# Mutating a nanobody against a Chloroflexota cyclic nucleotide-binding protein

The target was a cyclic nucleotide-binding domain-containing protein from Chloroflexota, possibly just one domain of it.

Target sequence: MIDSIFPLRESELFSGLSSGDLSSIANMCVDSRVGEGAMLFAQGHNAAWLYIVTDGLIALQTSMRAPHAGQPRSTTVALCGRGEIVGWSAMMEPFRYVLSASAWHDCRLIAIDASLLRRSLDSNPLIGFVVMQSLFQVMSRRAHQVTEALVKERQATAARMRTNTDW

Starting nanobody, numbered sequentially: EVQLQASGGGLVQPGGSLRLSCAASGITIRGLYMSWYRQAPGKQREVVATITNNDSKYYQDSVEGRFTISRDMAKNTVYLQMNSLKPEDTAVYFCNAVSQSYGFDEYWGQGTQVTVSS

The two are predicted to dock like this:
Amino acid sequence: MIDSIFPLRESELFSGLSSGDLSSIANMCVDSRVGEGAMLFAQGHNAAWLYIVTDGLIALQTSMRAPHAGQPRSTTVALCGRGEIVGWSAMMEPFRYVLSASAWHDCRLIAIDASLLRRSLDSNPLIGFVVMQSLFQVMSRRAHQVTEALVKERQATAARMRTNTDW
Amino acid sequence: EVQLQASGGGLVQPGGSLRLSCAASGITIRGLYMSWYRQAPGKQREVVATITNNDSKYYQDSVEGRFTISRDMAKNTVYLQMNSLKPEDTAVYFCNAVSQSYGFDEYWGQGTQVTVSS
Repeated sequence: MIDSIFPLRESELFSGLSSGDLSSIANMCVDSRVGEGAMLFAQGHNAAWLYIVTDGLIALQTSMRAPHAGQPRSTTVALCGRGEIVGWSAMMEPFRYVLSASAWHDCRLIAIDASLLRRSLDSNPLIGFVVMQSLFQVMSRRAHQVTEALVKERQATAARMRTNTDW
Repeated sequence: EVQLQASGGGLVQPGGSLRLSCAASGITIRGLYMSWYRQAPGKQREVVATITNNDSKYYQDSVEGRFTISRDMAKNTVYLQMNSLKPEDTAVYFCNAVSQSYGFDEYWGQGTQVTVSS
């Protein structure tokens, strides 16, 4: 349980909900911390938690395949601060994180039990619709960020290959 | 070409003050995340302070209350006011900028040495 609904009201996911609805969501939340440089969750792992950043910055990262290397490399695609959501994968099958998250600064977060949240939204379709619309906006932004990172990586790779061409 | 020019380091007694400046060229600091990092001998580089695109400010616990990050849009410059300096603050300080307007771009300035010694 968390002490206040204000971080939920401030968040990009729940800002449109009544105080009563926010109090119900608060009952499925716990405070969480992650120290600078530490991983909050790893890409590909089971996604049981959805997070709201309440203080600090989270870096979202993905493994990208390097054209000449056998090992993937990690690329940062976004920084997320106060009020932003990380870990949307916990709300959608197959419930596995599609990005890694690590602390850019020491962070405080609200961790939301995603199975409880999904059940709560299923049992209240009007609130479920509002929250899922907000979640879709988050997912859309993440998709754009990953796409832009891929385009930049392809551009950087093409430039390196041109400078290494022999006759 | 984006460049970040850090300056203002020096030698100072414990309890003293310094102000670091990071002047940006080739990019406006409006809309950027701007950070100061430091690296002491034999240690990994660590973030000290960040000012976000909407003026939220974050500080490492060890400097909170003593350091203040700020920016001047007209001068395209970010500052770190460092008060009540301690020997543990001795490090090379680096300016960092992050843009998220298209993809993710990160820029680094060269370091400026801060030495706190009696």

All structures and binding effects here were computed and would need experimental confirmation.

## Trial 1

After G to K at position 103 in CDR3, predicted affinity fell sharply relative to the parent sequence (the best design so far). The binder's G103 had made a backbone hydrogen bond to the target's E148, and the variant had no reliable pose. Lysine might seem a natural partner for glutamate, but this loop may have needed glycine's small size or flexibility.

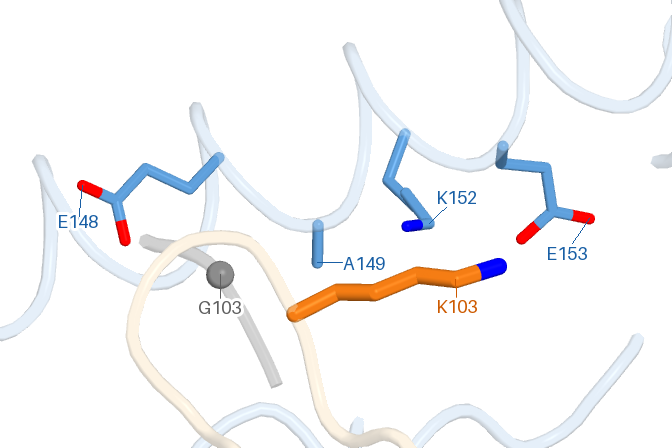
G to K at position 103 near the target's E148 and K152, with the old residue gray, the new one orange and the target blue. Each close-up shows one of several predicted models, with close polar atoms joined by dashes; the text follows the consensus of the predictions, so the two can differ.

## Trial 2

With D to T at position 105 and E to Q at position 106, the binder was predicted to underperform the parent sequence badly. These CDR3 mutations removed a salt bridge to the target's K152 and a charge at the edge of its W104. No convincing pose emerged, and the two effects could not be separated.

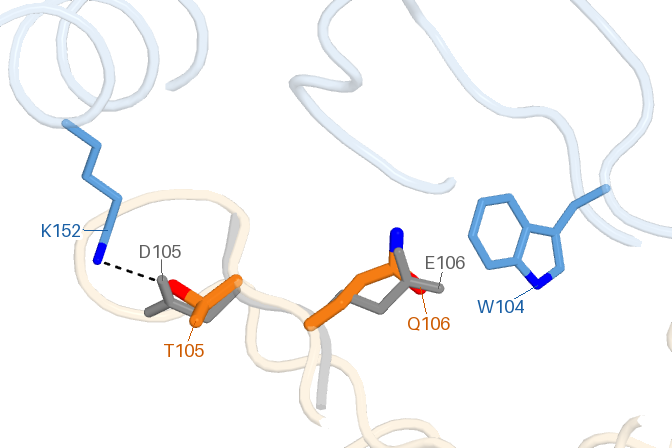
D to T at position 105 and E to Q at position 106, with the target's W104 and K152.

## Trial 3

T to N at position 50 and F to Y at position 104 sent predicted binding steeply downward. In CDR2, T50 had rested against the target's L57 and hydrogen-bonded to its H105. In CDR3, F104 had covered target residues T76 to L79. The variant could not be placed reliably, perhaps because added polarity suited these partly greasy surfaces poorly.

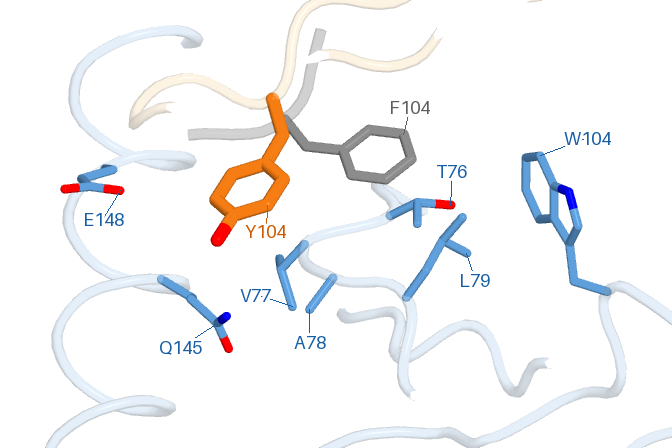
F to Y at position 104, overlaid on the parent pose beside the target's T76 to L79.

## Trial 4

This variant combined Y to M at position 33, T to R at position 50, Y to R at position 58 and D to S at position 105, and was predicted to bind far more weakly than the parent sequence. The binder's Y33 (CDR1), T50 and Y58 (CDR2) had all leaned on the target's L57. Two long, charged arginines may have fitted badly around that leucine, though the salt bridge was also removed. The pose was uncertain.

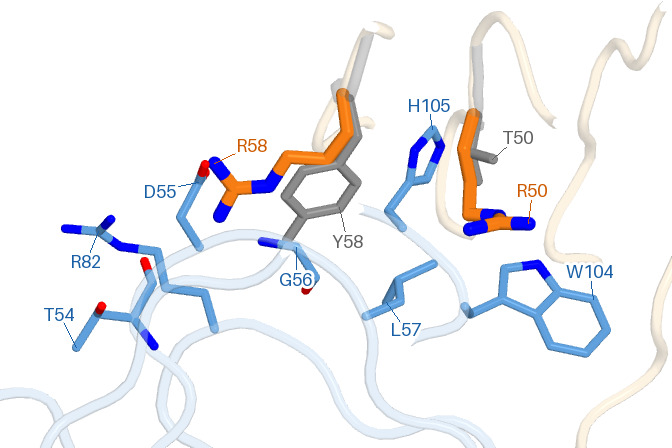
Y to R at position 58 and T to R at position 50, overlaid on the parent pose near the target's L57 and H105.

## Trial 5

Following F to V at position 104 and E to T at position 106, computed affinity dropped far below that of the parent sequence, with no dependable pose. Valine is hydrophobic, but was probably too short to cover the target's T76 to L79 as the ring had. The binder's E106 had only grazed the target's W104, though its replacement could also have mattered.

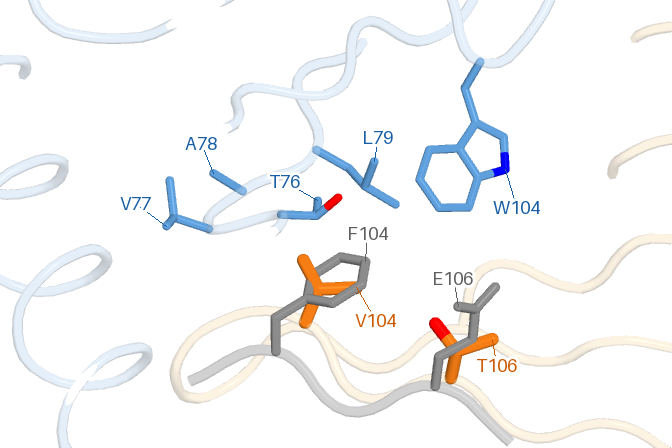
F to V at position 104 and E to T at position 106, with the target's T76 to L79 and W104.

## Trial 6

With Y to F at position 33, Y to H at position 102, F to N at position 104 and E to Q at position 106, the binder looked much weaker than the parent sequence in the prediction. Its Y33 had touched the target's L57 and L79, and its Y102 had lain against E148 and K152. Trading the F104 ring for a small polar amide was one plausible reason that no clear pose formed.

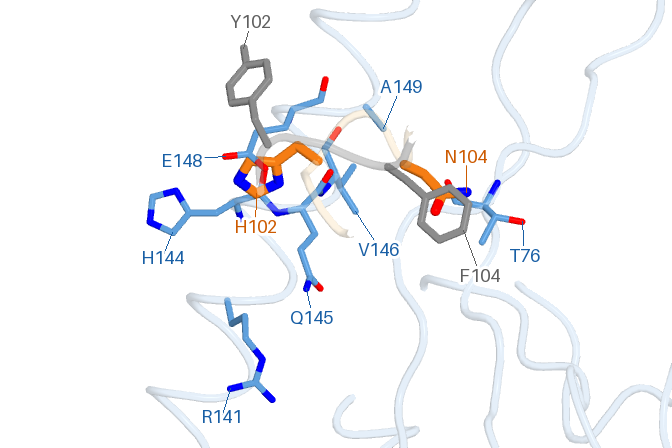
F to N at position 104 and Y to H at position 102, overlaid on the parent pose near the target's T76, Q145 and E148.

## Trial 7

Y to G at position 102 and D to T at position 105 moved predicted binding upward, and this variant became the parent sequence. G102 only brushed the target's E148, giving up tyrosine's contacts with K152, while T105 replaced the salt bridge to K152 with a hydrogen bond.

The binder's F104 shifted from the target's A78 toward W104, and its Y58 and V98 lost contact with the target's D55 and L79, respectively. A more flexible CDR3 may have settled better, but neither mutation was tested alone.

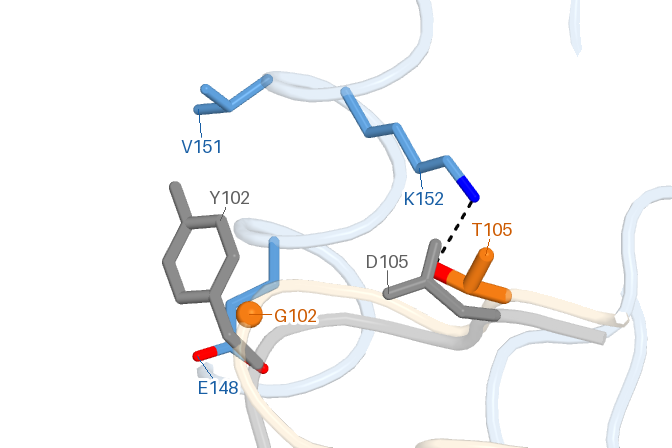
Y to G at position 102 and D to T at position 105, with the target's E148, V151 and K152.

## Trial 8

The variant with T to D at position 50 and T to R at position 105 was predicted to bind much more weakly than the new parent sequence, and its placement was unresolved. Aspartate put a charge where threonine had nestled against the target's L57 and H105. Arginine replaced a hydrogen-bond partner of the target's K152 with a potentially repulsive positive charge.

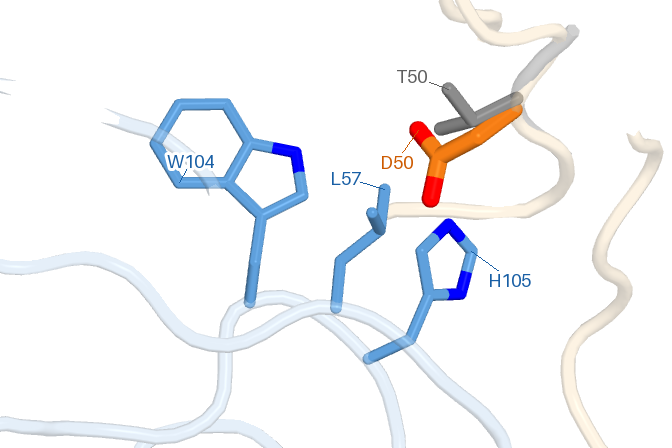
T to D at position 50, overlaid on the parent pose beside the target's L57, W104 and H105.

## Trial 9

Predicted affinity decreased greatly after Y to E at position 33. The tyrosine had lain across the target's L57 and L79, and no trustworthy pose remained without it. A carboxylate was probably a poor substitute for an aromatic ring against two leucines.

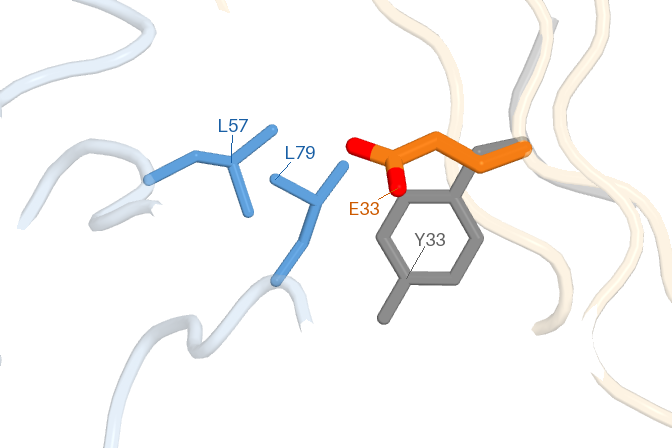
Y to E at position 33, overlaid on the parent pose with the target's L57 and L79.

## Trial 10

With Y to K at position 58, Y to F at position 59, F to V at position 104 and T to G at position 105, the binder was expected to fall well short of the parent sequence. Y59 had been peripheral, but Y58 had covered the target's G56, L57 and H105. Losing that ring, the F104 ring and the hydrogen bond to the target's K152 could each have contributed to the lack of a settled pose.

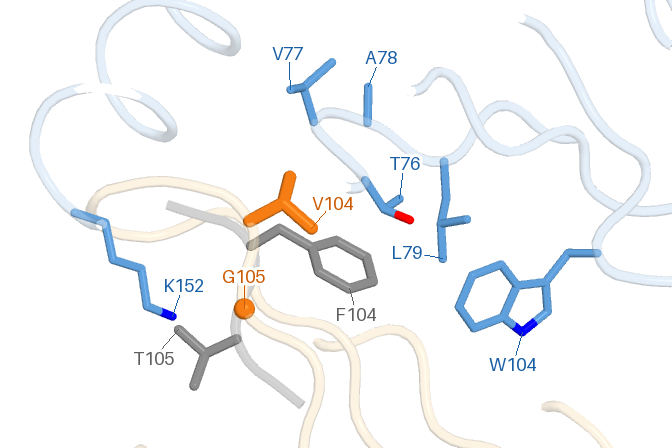
F to V at position 104 and T to G at position 105, with the target's T76 to L79, W104 and K152.

## Trial 11

Y to F at position 59 alone shifted predicted binding upward and was carried into the parent sequence. This CDR2 residue just skimmed the target's H105 with or without its hydroxyl, so the contacts did not explain the gain.

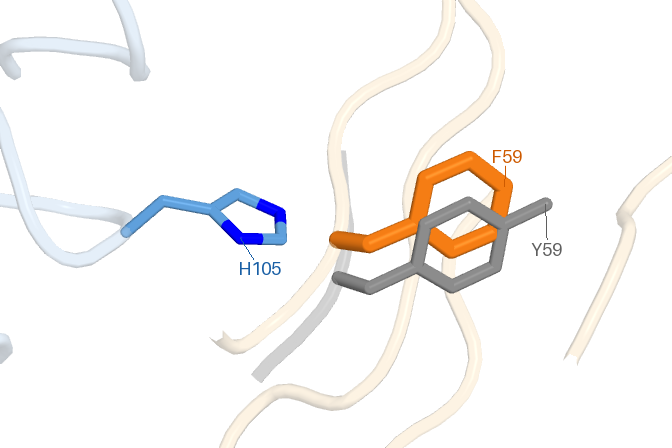
Y to F at position 59, with the target's H105.

## Trial 12

The variant with only E to Q at position 106 was predicted to bind far more weakly than the parent sequence. Yet glutamine sat more fully against the target's W104, and the binder's Y33 gained contact with the target's L57. The extra contacts offered no explanation for the drop.

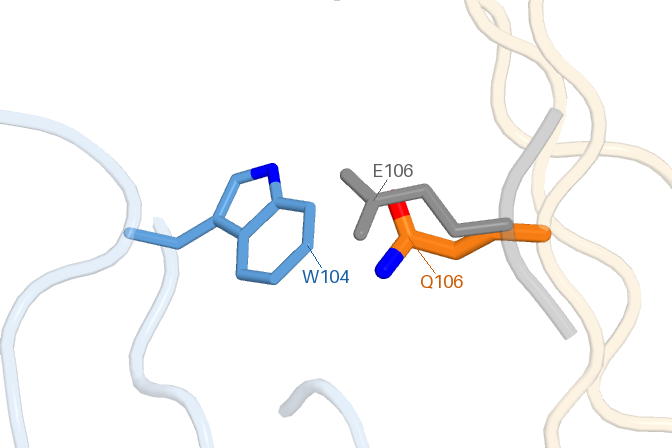
E to Q at position 106, with the target's W104.

## Trial 13

After N to D at position 53, F to Y at position 59, V to I at position 98 and T to D at position 105, computed affinity declined steeply. Position 53 stayed off the interface, Y59 drifted from the target's H105, and I98 met the target's W104 as valine had.

D105 restored the salt bridge to the target's K152, and G102 gained a backbone hydrogen bond to it, but the binder's F104 left the target's W104. That loss, or undoing the helpful F59, may have outweighed the new bonds.

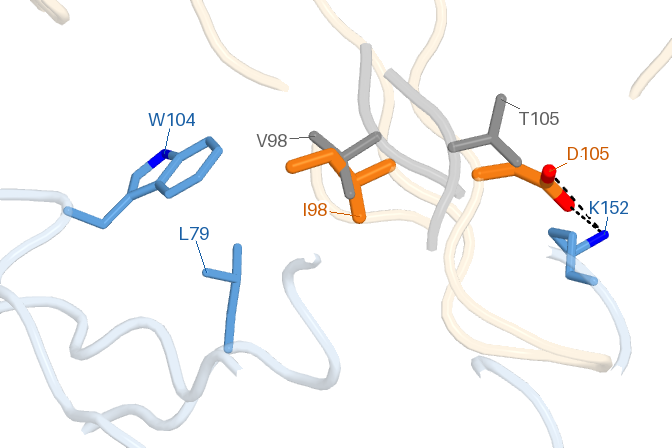
V to I at position 98 and T to D at position 105, with the target's L79, W104 and K152.

## Trial 14

With Y to N at position 58 and F to L at position 59, the binder was predicted to trail the parent sequence by a wide margin and had no well-defined pose. Y58 had spanned the target's G56, L57, R82 and H105 and hydrogen-bonded to the R82 backbone. Asparagine probably lacked that reach, although the lightly touching F59 changed too.

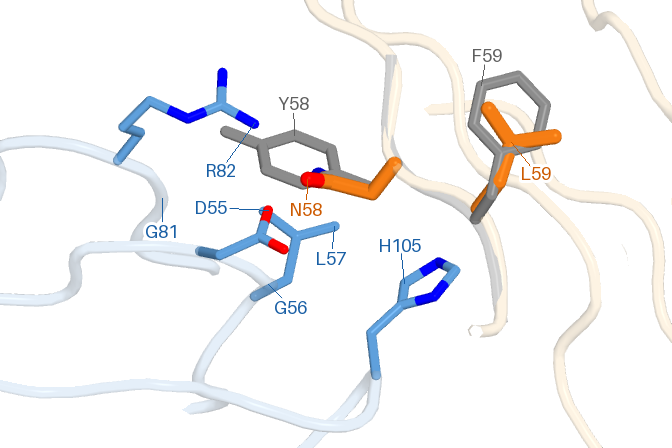
Y to N at position 58 and F to L at position 59, overlaid on the parent pose near the target's L57, R82 and H105.

## Trial 15

S to R at position 35, T to I at position 50, G to D at position 103 and T to I at position 105 pushed predicted binding far downward, leaving the pose in doubt. The isoleucines removed hydroxyls suited to bonding with the target's H105 and K152. Arginine may have crowded the target's W104, which CDR1's S35 had just grazed, and aspartate put a like charge near its E148.

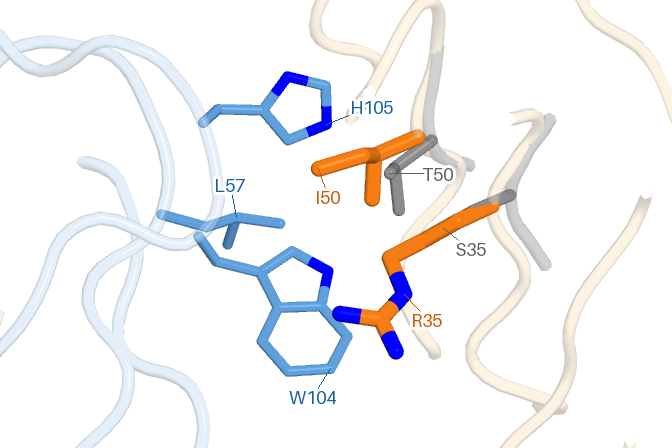
T to I at position 50 and S to R at position 35, overlaid on the parent pose with the target's L57, W104 and H105.

## Trial 16

Combining N to D at positions 53 and 54, V to I at position 98 and E to Q at position 106 gave a variant predicted to bind more tightly, and it became the parent sequence. Neither CDR2 aspartate made lasting contact. I98 and Q106 both rested on the target's W104, and the binder's framework D61 gained packing and a backbone hydrogen bond with the target's D106.

Q106 had hurt on its own, so its effect apparently depended on the accompanying mutations. No single one could be credited.

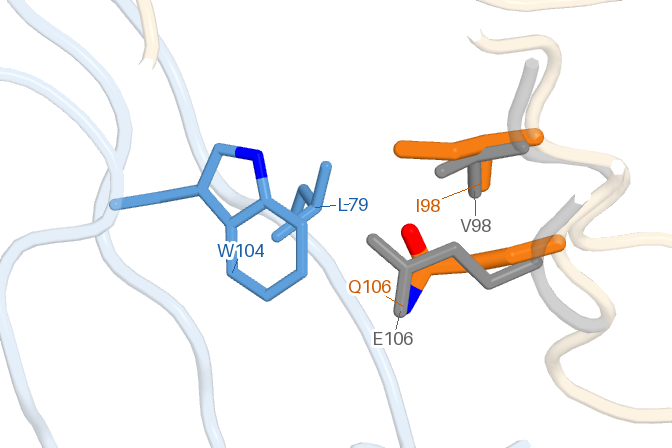
V to I at position 98 and E to Q at position 106, with the target's L79 and W104.

## Trial 17

Predicted affinity fell markedly after four reversions: F to Y at position 59, I to V at position 98, G to Y at position 102 and Q to E at position 106. V98 and E106 only brushed the target's W104, and the binder's D61 lost its hold on the target's D106. Y59 and Y102 remained marginal contacts.

The binder's F104 gained the target's V77, and its E64 moved away from the like-charged target D55, but these changes apparently did not compensate.

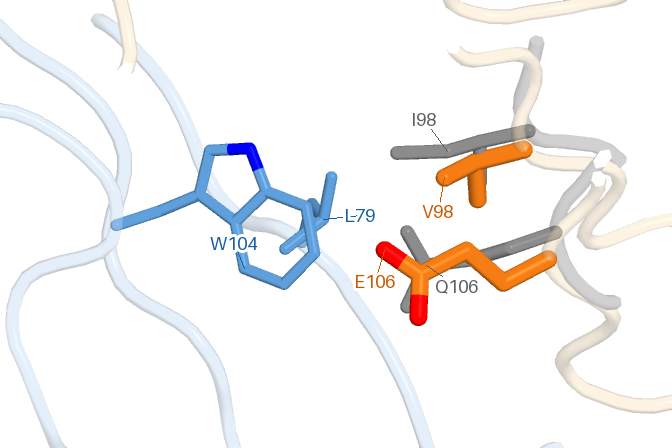
I to V at position 98 and Q to E at position 106, with the target's L79 and W104.

## The best design

The trial 16 variant was the best overall, carrying D53, D54, F59, I98, G102, T105 and Q106. Its predicted binding was far better than that of the starting nanobody, and its modelled interface was moderately confident.

Final sequence: EVQLQASGGGLVQPGGSLRLSCAASGITIRGLYMSWYRQAPGKQREVVATITDDDSKYFQDSVEGRFTISRDMAKNTVYLQMNSLKPEDTAVYFCNAISQSGGFTQYWGQGTQVTVSS

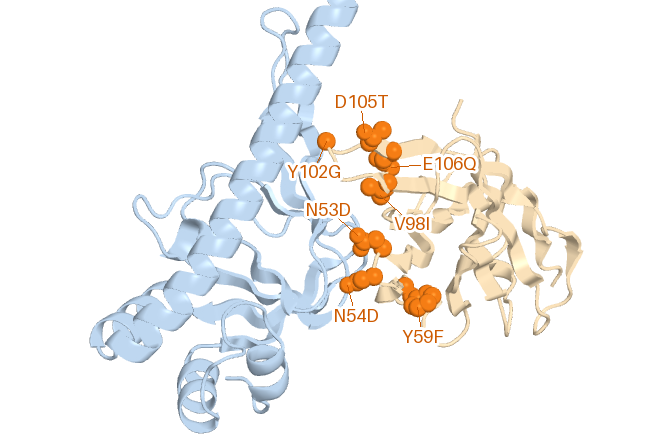
The final complex, with the target pale blue, the binder pale orange and side chains that differ from the start as orange spheres.

## What this target wants

The predictions favored aromatic rings over the target's leucines: binder Y33 on L79, Y58 across L57 and R82, and F104 on T76, L79 and W104. Small hydroxyl-bearing threonines at binder positions 50 and 105 supplied hydrogen bonds to the target's H105 and K152. Every variant that changed position 50, 58 or 104 fared much worse, though always alongside other mutations.

The best design also surrounded the target's W104 with I98, Q106 and a hydrogen bond from framework Y37, while framework V47 held the target's E36 and H105. It paired glycines at binder positions 102 and 103, and phenylalanine was favored over tyrosine at 59.

The predictions argued most directly against glutamate at binder position 33, lysine at 103, and glutamine at 106 without its accompanying mutations. They also cautioned against chasing individual contacts, since variants with extra packing or a restored salt bridge could still be predicted to bind much more weakly.